User: The target is a C-type lectin domain-containing protein from turtles (Testudines), and the binder is an 86-residue minibinder.

Target: MGPVAYFSLCLLGCLIFNPSLAGVQAVSCPGCWLPFHDSCYQYVPQEKNWLEAEAHCQQHWPGAHLASFHSAEENNILANYMKWSLTKNSPVWIGLSDPDHNQTWRWSDESPFSFRAWEKGQPNNKEENEHCTVLFLITDFQKWHDFPCEDRFPFICQRKP

Starting design: MSTLERLRRRYPGFVVYEVPISDKIVELLKKYSVRYERDGDAYTFYFSPDVFVFYYEGKAYIAGRRANRNGRHYMYNLYRYFKNNQ

Co-folded model of the target and the binder:
Amino acid sequence: MGPVAYFSLCLLGCLIFNPSLAGVQAVSCPGCWLPFHDSCYQYVPQEKNWLEAEAHCQQHWPGAHLASFHSAEENNILANYMKWSLTKNSPVWIGLSDPDHNQTWRWSDESPFSFRAWEKGQPNNKEENEHCTVLFLITDFQKWHDFPCEDRFPFICQRKP
Amino acid sequence: MSTLERLRRRYPGFVVYEVPISDKIVELLKKYSVRYERDGDAYTFYFSPDVFVFYYEGKAYIAGRRANRNGRHYMYNLYRYFKNNQ
């Protein structure tokens, strides 16, 4: 699938993922953002460190943050979105971080942290320097790994409609 | 000479870890590597100029360029995944 197919799928994705063709569904996402429940998501292929990625989301779209995950269904939908949308094989930043460096994980959008999709035995914090979270590509983006926040990866922004 | 010793000699600028793992990993490595090469029963999967995996006879040899911090971190996370999925 080349860039033309990606562009075409973006347009079809807006129609296919919005079951109401008349707009009766209340979900209204800008451009080619992926709708799911009451949120919109956008893969950003630019590689940034975690703080720069969070700032990118906030600066470009009002109310946006790096994506938060609250159910297995949401996690699976976004994992499939990554597999479909990916322009390079890379880990992908999500909004979970440990800003106090004390194993207290928090979403950047301040939503409650209860759903977990860590790979078995993660986070283990063996390196002391892994305080940010990716969807890891070799897990088909289904599982989370902790990584150094200064590493540069593409990312997912999330906002309300 | 062991495969691990051969790899370390051939790639002195790389840190190499050995992990026993079933060949089920091969399909994931084909899917997520940038490219791969096959020589008989051996595979080499390239993730970047700084990260590759050599797979031979039930073992993965995960290599990251010593001088590249991001490559070493990526290699360590592959290692963690492989150890959890032996």
């Amino acid at each position: 699938m080349g860039p033309v197919a990606y562009f075409s799928l973006c347009l079809l994705g807006c129609l296919i993922f919005n079951p109401s063709l008349a707009g009766v569904q209340a979900v209204s996402c800008p451009g080619c953002w992926l709708p799911f429940h009451d949120s919109c998501y956008q893969y950003v292929p630019q590689e940034k460190n975690w703080l720069e990625a969070e700032a990118h989301c906030q600066q470009h779209w009002p109310g946006a943050h790096l994506a938060s995950f609250h159910s297995a269904e949401e996690n699976n939908i976004l994992a499939n979105y990554m597999k479909w949308s990916l322009t390079k094989n890379s880990p992908v930043w999500i909004g979970l971080s440990d800003p106090d460096h004390n194993q207290t994980w928090r979403w950047s959008d301040e939503s409650p942290f209860s759903f977990r999709a860590w790979e078995k035995g993660q986070p283990n914090n063996k390196e002391e320097n892994e305080h940010c979270t990716v969807l890891f590509l070799i897990t088909d983006f289904q599982k989370w790994h902790d990584f150094p926040c200064e590493d540069r990866f593409p990312f997912i922004c999330q906002r309300k409609p | 000479m062991s495969t691990l010793e051969r790899l370390r000699r051939r790639y002195p600028g790389f840190v190499v870890y050995e992990v026993p793992i079933s060949d089920k990993i091969v399909e994931l490595l084909k899917k997520y590597s940038v490219r791969y090469e096959r020589d008989g029963d051996a595979y080499t999967f390239y993730f970047s100029p700084d990260v590759f995996v050599f797979y031979y006879e039930g073992k993965a040899y995960i290599a990251g360029r010593r001088a590249n911090r991001n490559g070493r971190h990526y290699m360590y996370n592959l290692y963690r995944y492989f150890k959890n999925n032996q």

Where do they meet?

Reply: Mostly on the target's loops. A hydrophobic patch, including P91, F136, L137, I138, F147 and P148, lies among acidic residues such as E130, D140, E150 and D151. The binder covers it with helices 2 and 3. All structures and binding changes here are computed, and none is confirmed by measurement.

User: The start is our working design, and the first step is L28M+N70W. Binder L28, in helix 2, rests on target I138, and N70, in helix 3, on target D151. Which way, if any, would binding move?

Reply: Sharply downward, by prediction. The variant has no reliable placement on the target. Tryptophan may be too bulky beside D151, though either substitution could be responsible.

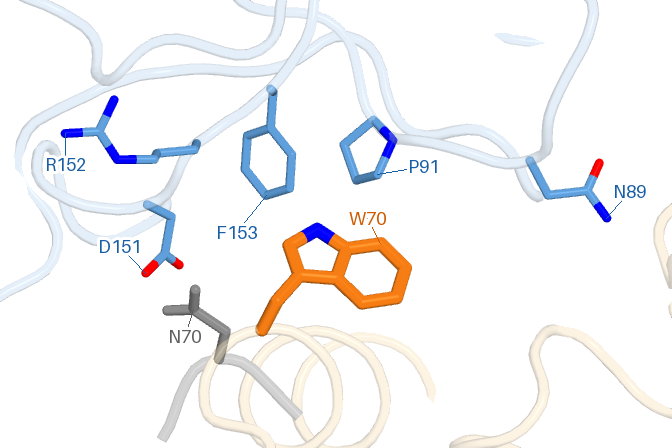
N70W near target P91 and D151, with the old side chain gray, the new one orange and target residues blue. Only one of the repeated predictions is pictured each time, with dashes for its possible hydrogen bonds; a bond that most other predictions lack is treated as absent in the text.

User: In helix 2, K31 forms a salt bridge with target D140. Y32 hydrogen-bonds to target N89, L137 and D140 and lies against I138 and F141. How would a binder carrying K31N+Y32L fare?

Reply: Far worse than the working design, the prediction says, with no trustworthy pose. Removing both the charge and the phenol ring probably loosens the hold around D140.

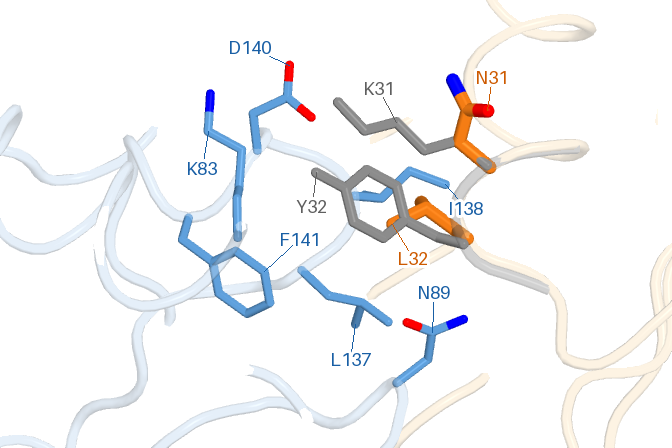
K31N+Y32L laid onto the earlier pose, near target N89, L137 and D140.

User: In helix 3, R69 pairs with target E150, and F82 grazes target I138. Does R69S+F82L lose affinity?

Reply: Yes, predicted affinity falls, and the binding mode becomes uncertain. Serine cannot replace the salt bridge, which may account for the loss.

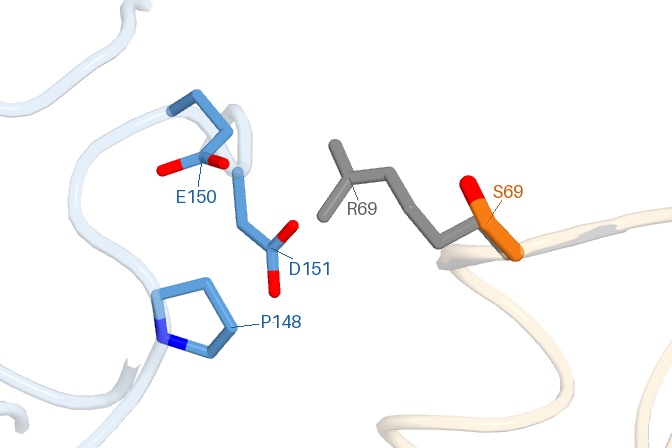
R69S laid onto the earlier pose, near target P148, E150 and D151.

User: L28 touches target I138, and the backbone of binder loop residue S33 hydrogen-bonds to target N89. Where would L28R+S33Y move binding?

Reply: Downward, as modelled. No dependable complex emerges, so contacts cannot show which substitution is at fault.

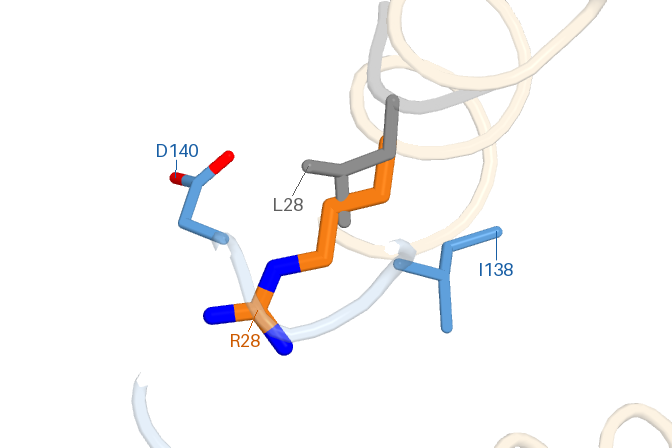
L28R laid onto the earlier pose, near target I138 and D140.

User: In helix 3, H73 sits against target P148, and Y76 only brushes target K126. How would H73S+Y76F fare?

Reply: It is predicted to do far better, and it becomes the working design. S73 keeps the P148 contact and hydrogen-bonds to target E130, while F76 settles against K126. Binder R69 also reaches target N129 and the E127 backbone, and binder N70 meets P148. A smaller residue at 73 may let the helix seat more closely, but this step cannot divide the credit.

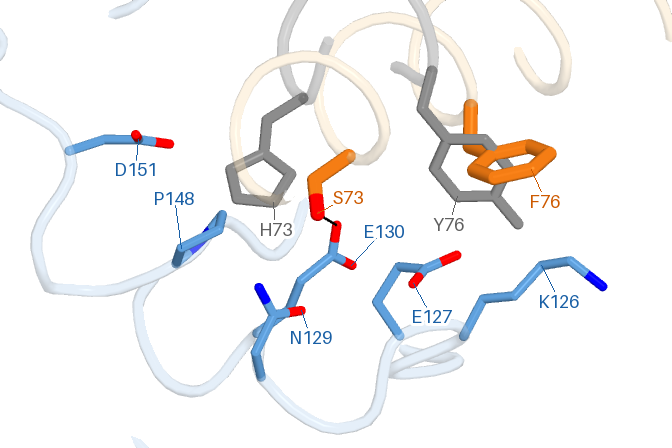
H73S+Y76F with target K126, E130 and P148.

User: Binder V51, in strand 4, has no lasting target contact. N77, in helix 3, hydrogen-bonds to target Q122, E130, H145 and the D146 backbone, and touches F136 and F147. Does V51L+N77F lose affinity?

Reply: Yes, the predicted loss is large, with no convincing pose. Phenylalanine cannot make the amide's hydrogen bonds and probably crowds the pocket.

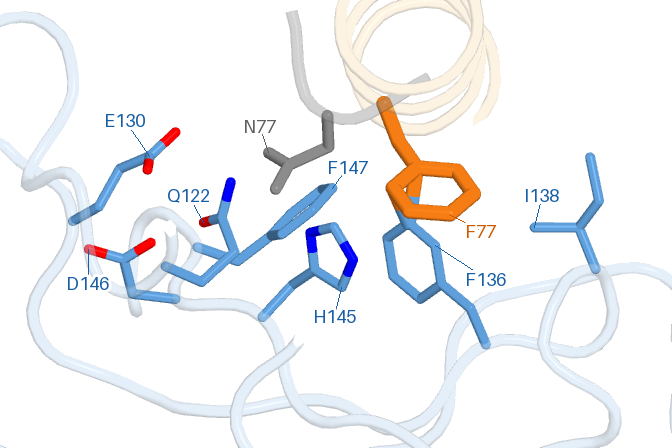
N77F among target Q122, E130, F136 and H145.

User: K31 bridges to target D140, and F76 leans on target K126. In what direction would K31A+F76Y take binding?

Reply: Downward, in the prediction. A31 loses the bridge. Y76 keeps K126 and hydrogen-bonds to target N124, but binder S73 loses its bond to E130. Those losses plausibly outweigh the new contacts.

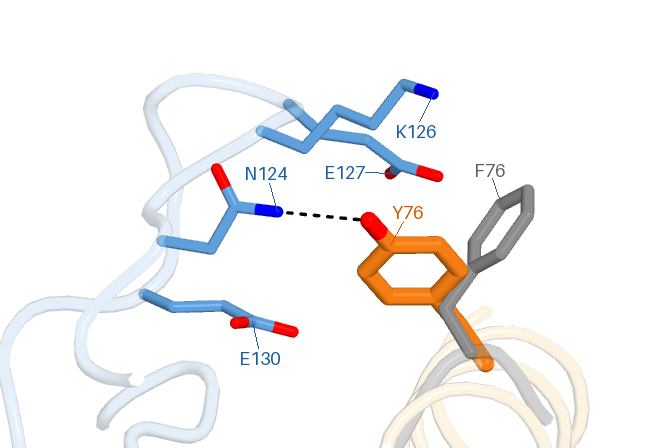
F76Y with target N124, K126 and E130.

User: S33 now just skims target N89, and Y81, in helix 3, lies on target I138 and T139. How would S33Y+Y81D compare?

Reply: It is expected to bind far more weakly, and its placement is unresolved. Aspartate puts a charge where a ring covered hydrophobic surface, a likely penalty, although S33Y may contribute.

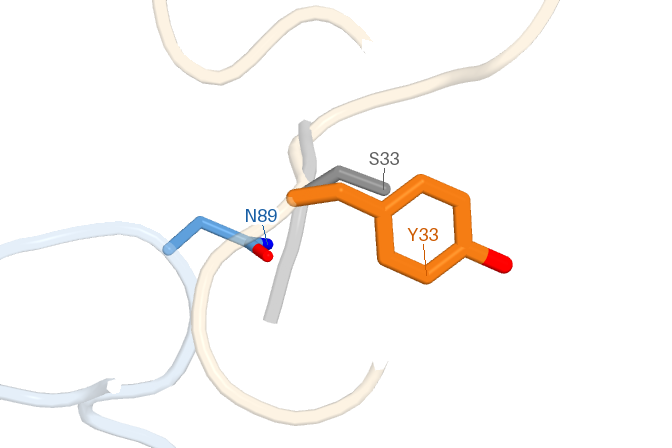
S33Y laid onto the earlier pose, beside target N89.

User: R80, in helix 3, lightly touches target G121, Q122, N124 and K126, while Y81 covers I138 and T139. Does R80M+Y81F cost affinity?

Reply: Yes, a great deal by prediction, leaving no clear pose. Losing a positive charge near an acidic surface could matter, as could losing the tyrosine hydroxyl.

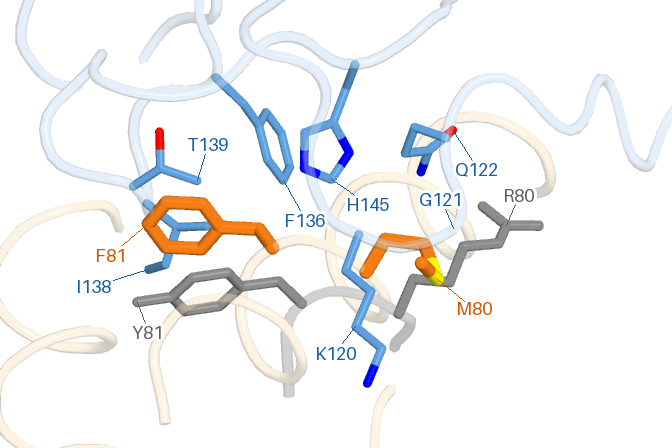
R80M+Y81F laid onto the earlier pose, near target Q122, I138 and T139.

User: L29, in helix 2, grazes target I138, and R72, in helix 3, forms a salt bridge with target E127. Which way would L29I+R72H shift binding?

Reply: Steeply downward, as computed. I29 makes no stable contact, and H72 hydrogen-bonds to target E128 in place of the bridge. Binder Y32 also loses its packing against target D140 and F141. Despite some gains elsewhere, both helices may be held less well.

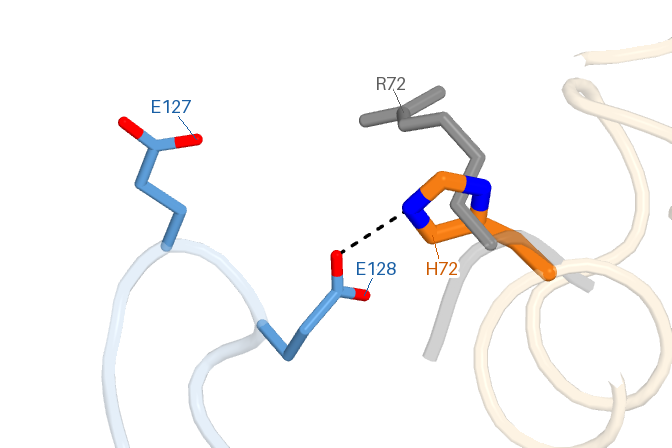
R72H with target E127 and E128.

User: L28 rests on target I138. N70 touches target P148, E150 and D151, hydrogen-bonding to the last. How would the binder fare with L28K+N70S?

Reply: Far better in the prediction, so this is the new working design. K28 still lies against I138 and adds a salt bridge to target D140, while S70 keeps the D151 bond. Binder R69 gains a bridge to E150 and L78 meets I138, though R69 lets go of target E127 and F76 of K126. Lysine seems suited to this spot, with a hydrocarbon stem for I138 and a charged tip for D140, but serine may share the credit.

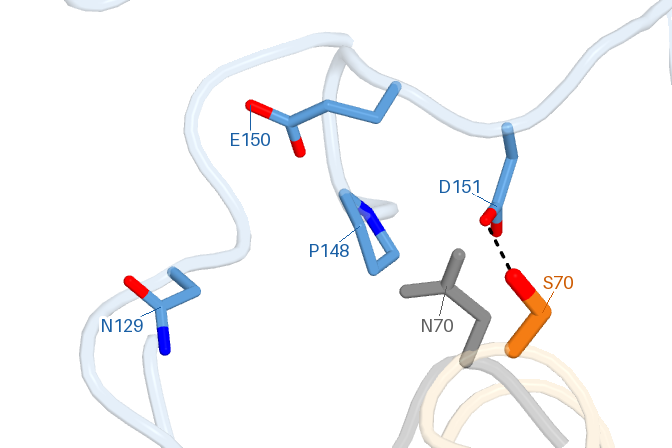
N70S with target P148, E150 and D151.

User: S70 bonds to target D151. N77 bonds to target Q122, H145 and D146 while touching F136 and F147. Does S70R+N77I lose affinity?

Reply: Yes, the computed drop is large, and no reliable complex forms. As with phenylalanine, isoleucine at 77 probably forfeits the polar network, and arginine may be too large at 70.

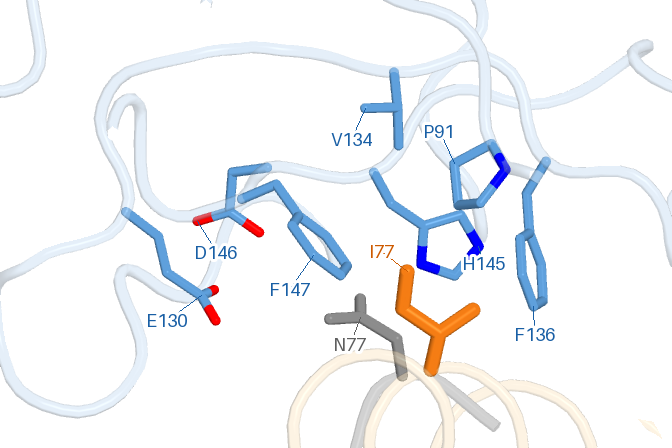
N77I among target F136, H145, D146 and F147.

User: L29 now sits against target I138, and Y74, in helix 3, against target P91, F136 and F147. Where would L29I+Y74R send binding?

Reply: Far downward, by prediction, with the pose in doubt. Arginine's charge likely suits that hydrophobic patch poorly. However, L29I also appears in an earlier large loss, so it may contribute.

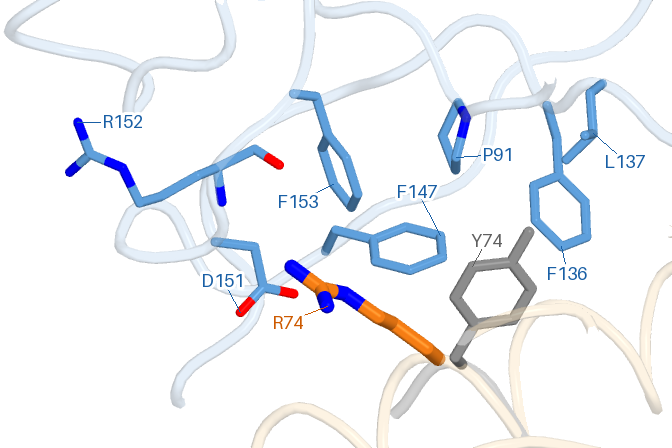
Y74R laid onto the earlier pose, near target P91, F136 and F147.

User: R72 now has no persistent target contact, while R80 touches target Q122 and bridges to E130. How would R72H+R80E fare?

Reply: Worse than the working design, as modelled. H72 stays out of contact, and E80 hydrogen-bonds to target Q122 and N124 but loses the bridge. Binder S73 and N77 lose hydrogen bonds too. An acid near target E130 and D146 may unsettle that network.

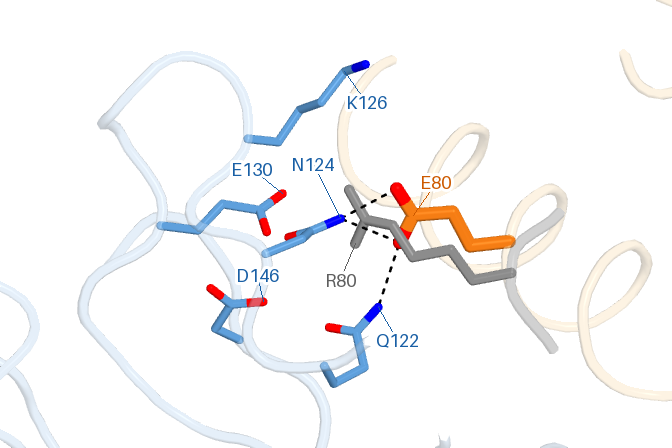
R80E with target Q122, N124, E130 and D146.

User: Y74 covers target P91, F136 and F147. N84, in helix 3, hydrogen-bonds to target E119 and the K120 backbone. Does Y74M+N84Q lose affinity?

Reply: No, predicted affinity is about the same, and the working design stays. M74 retains P91 and F136, and Q84 still engages K120. Binder S73 picks up F147 and N85 picks up E119, perhaps offsetting hydrogen bonds lost at S70 and S73.

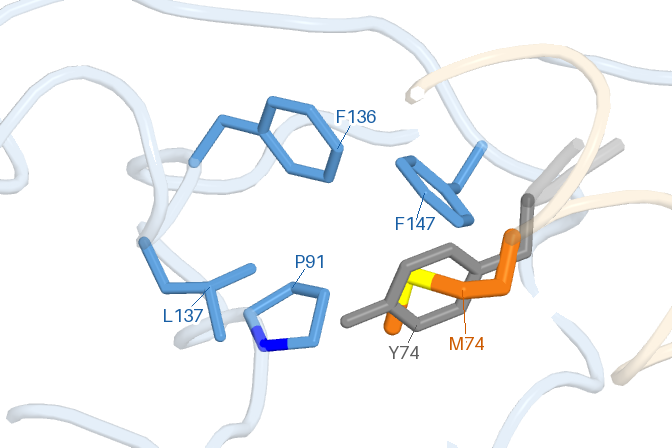
Y74M with target P91, F136 and F147.

User: Which design ranks best overall?

Reply: The one carrying L28K+N70S+H73S+Y76F, which has a confidently modelled interface and is predicted to bind far better than the start.

Final design: MSTLERLRRRYPGFVVYEVPISDKIVEKLKKYSVRYERDGDAYTFYFSPDVFVFYYEGKAYIAGRRANRSGRSYMFNLYRYFKNNQ

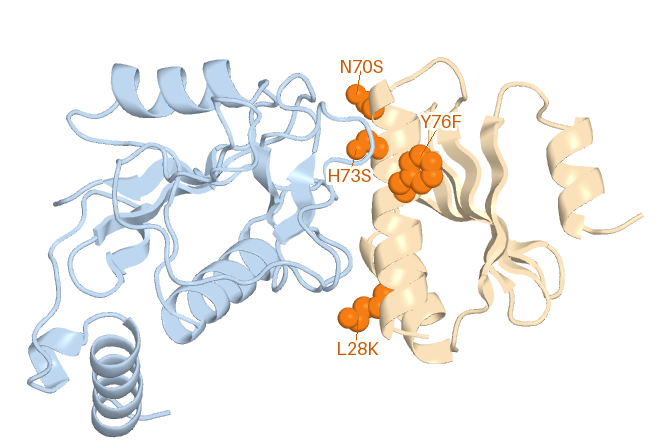
The final complex, with the target pale blue, the binder pale orange and side chains that differ from the start as orange spheres.

User: What does this target want from a binder?

Reply: The predictions favor hydrophobic cover for its central patch and polar partners for the surrounding acids. Because substitutions come in pairs, each position's role is an inference.

On binder helix 2, they favor lysines at 28 and 31 facing target D140, with L29 and Y32 against I138. On helix 3, they favor small hydrogen-bonding residues at 70 and 73, asparagine at 77, and arginines at 69 and 80 for target E150 and E130. Binder position 74 appears to need a nonpolar surface, from tyrosine or methionine, while L78, Y81 and F82 gather around target I138. Phenylalanine stays at 76, though its own contribution is unclear.

The predictions argue against bulk at 70, hydrophobic replacements at 77, arginine at 74, acids at 80 or 81, and removing the partners of target D140. S33Y and L29I also appear only in variants predicted to bind worse.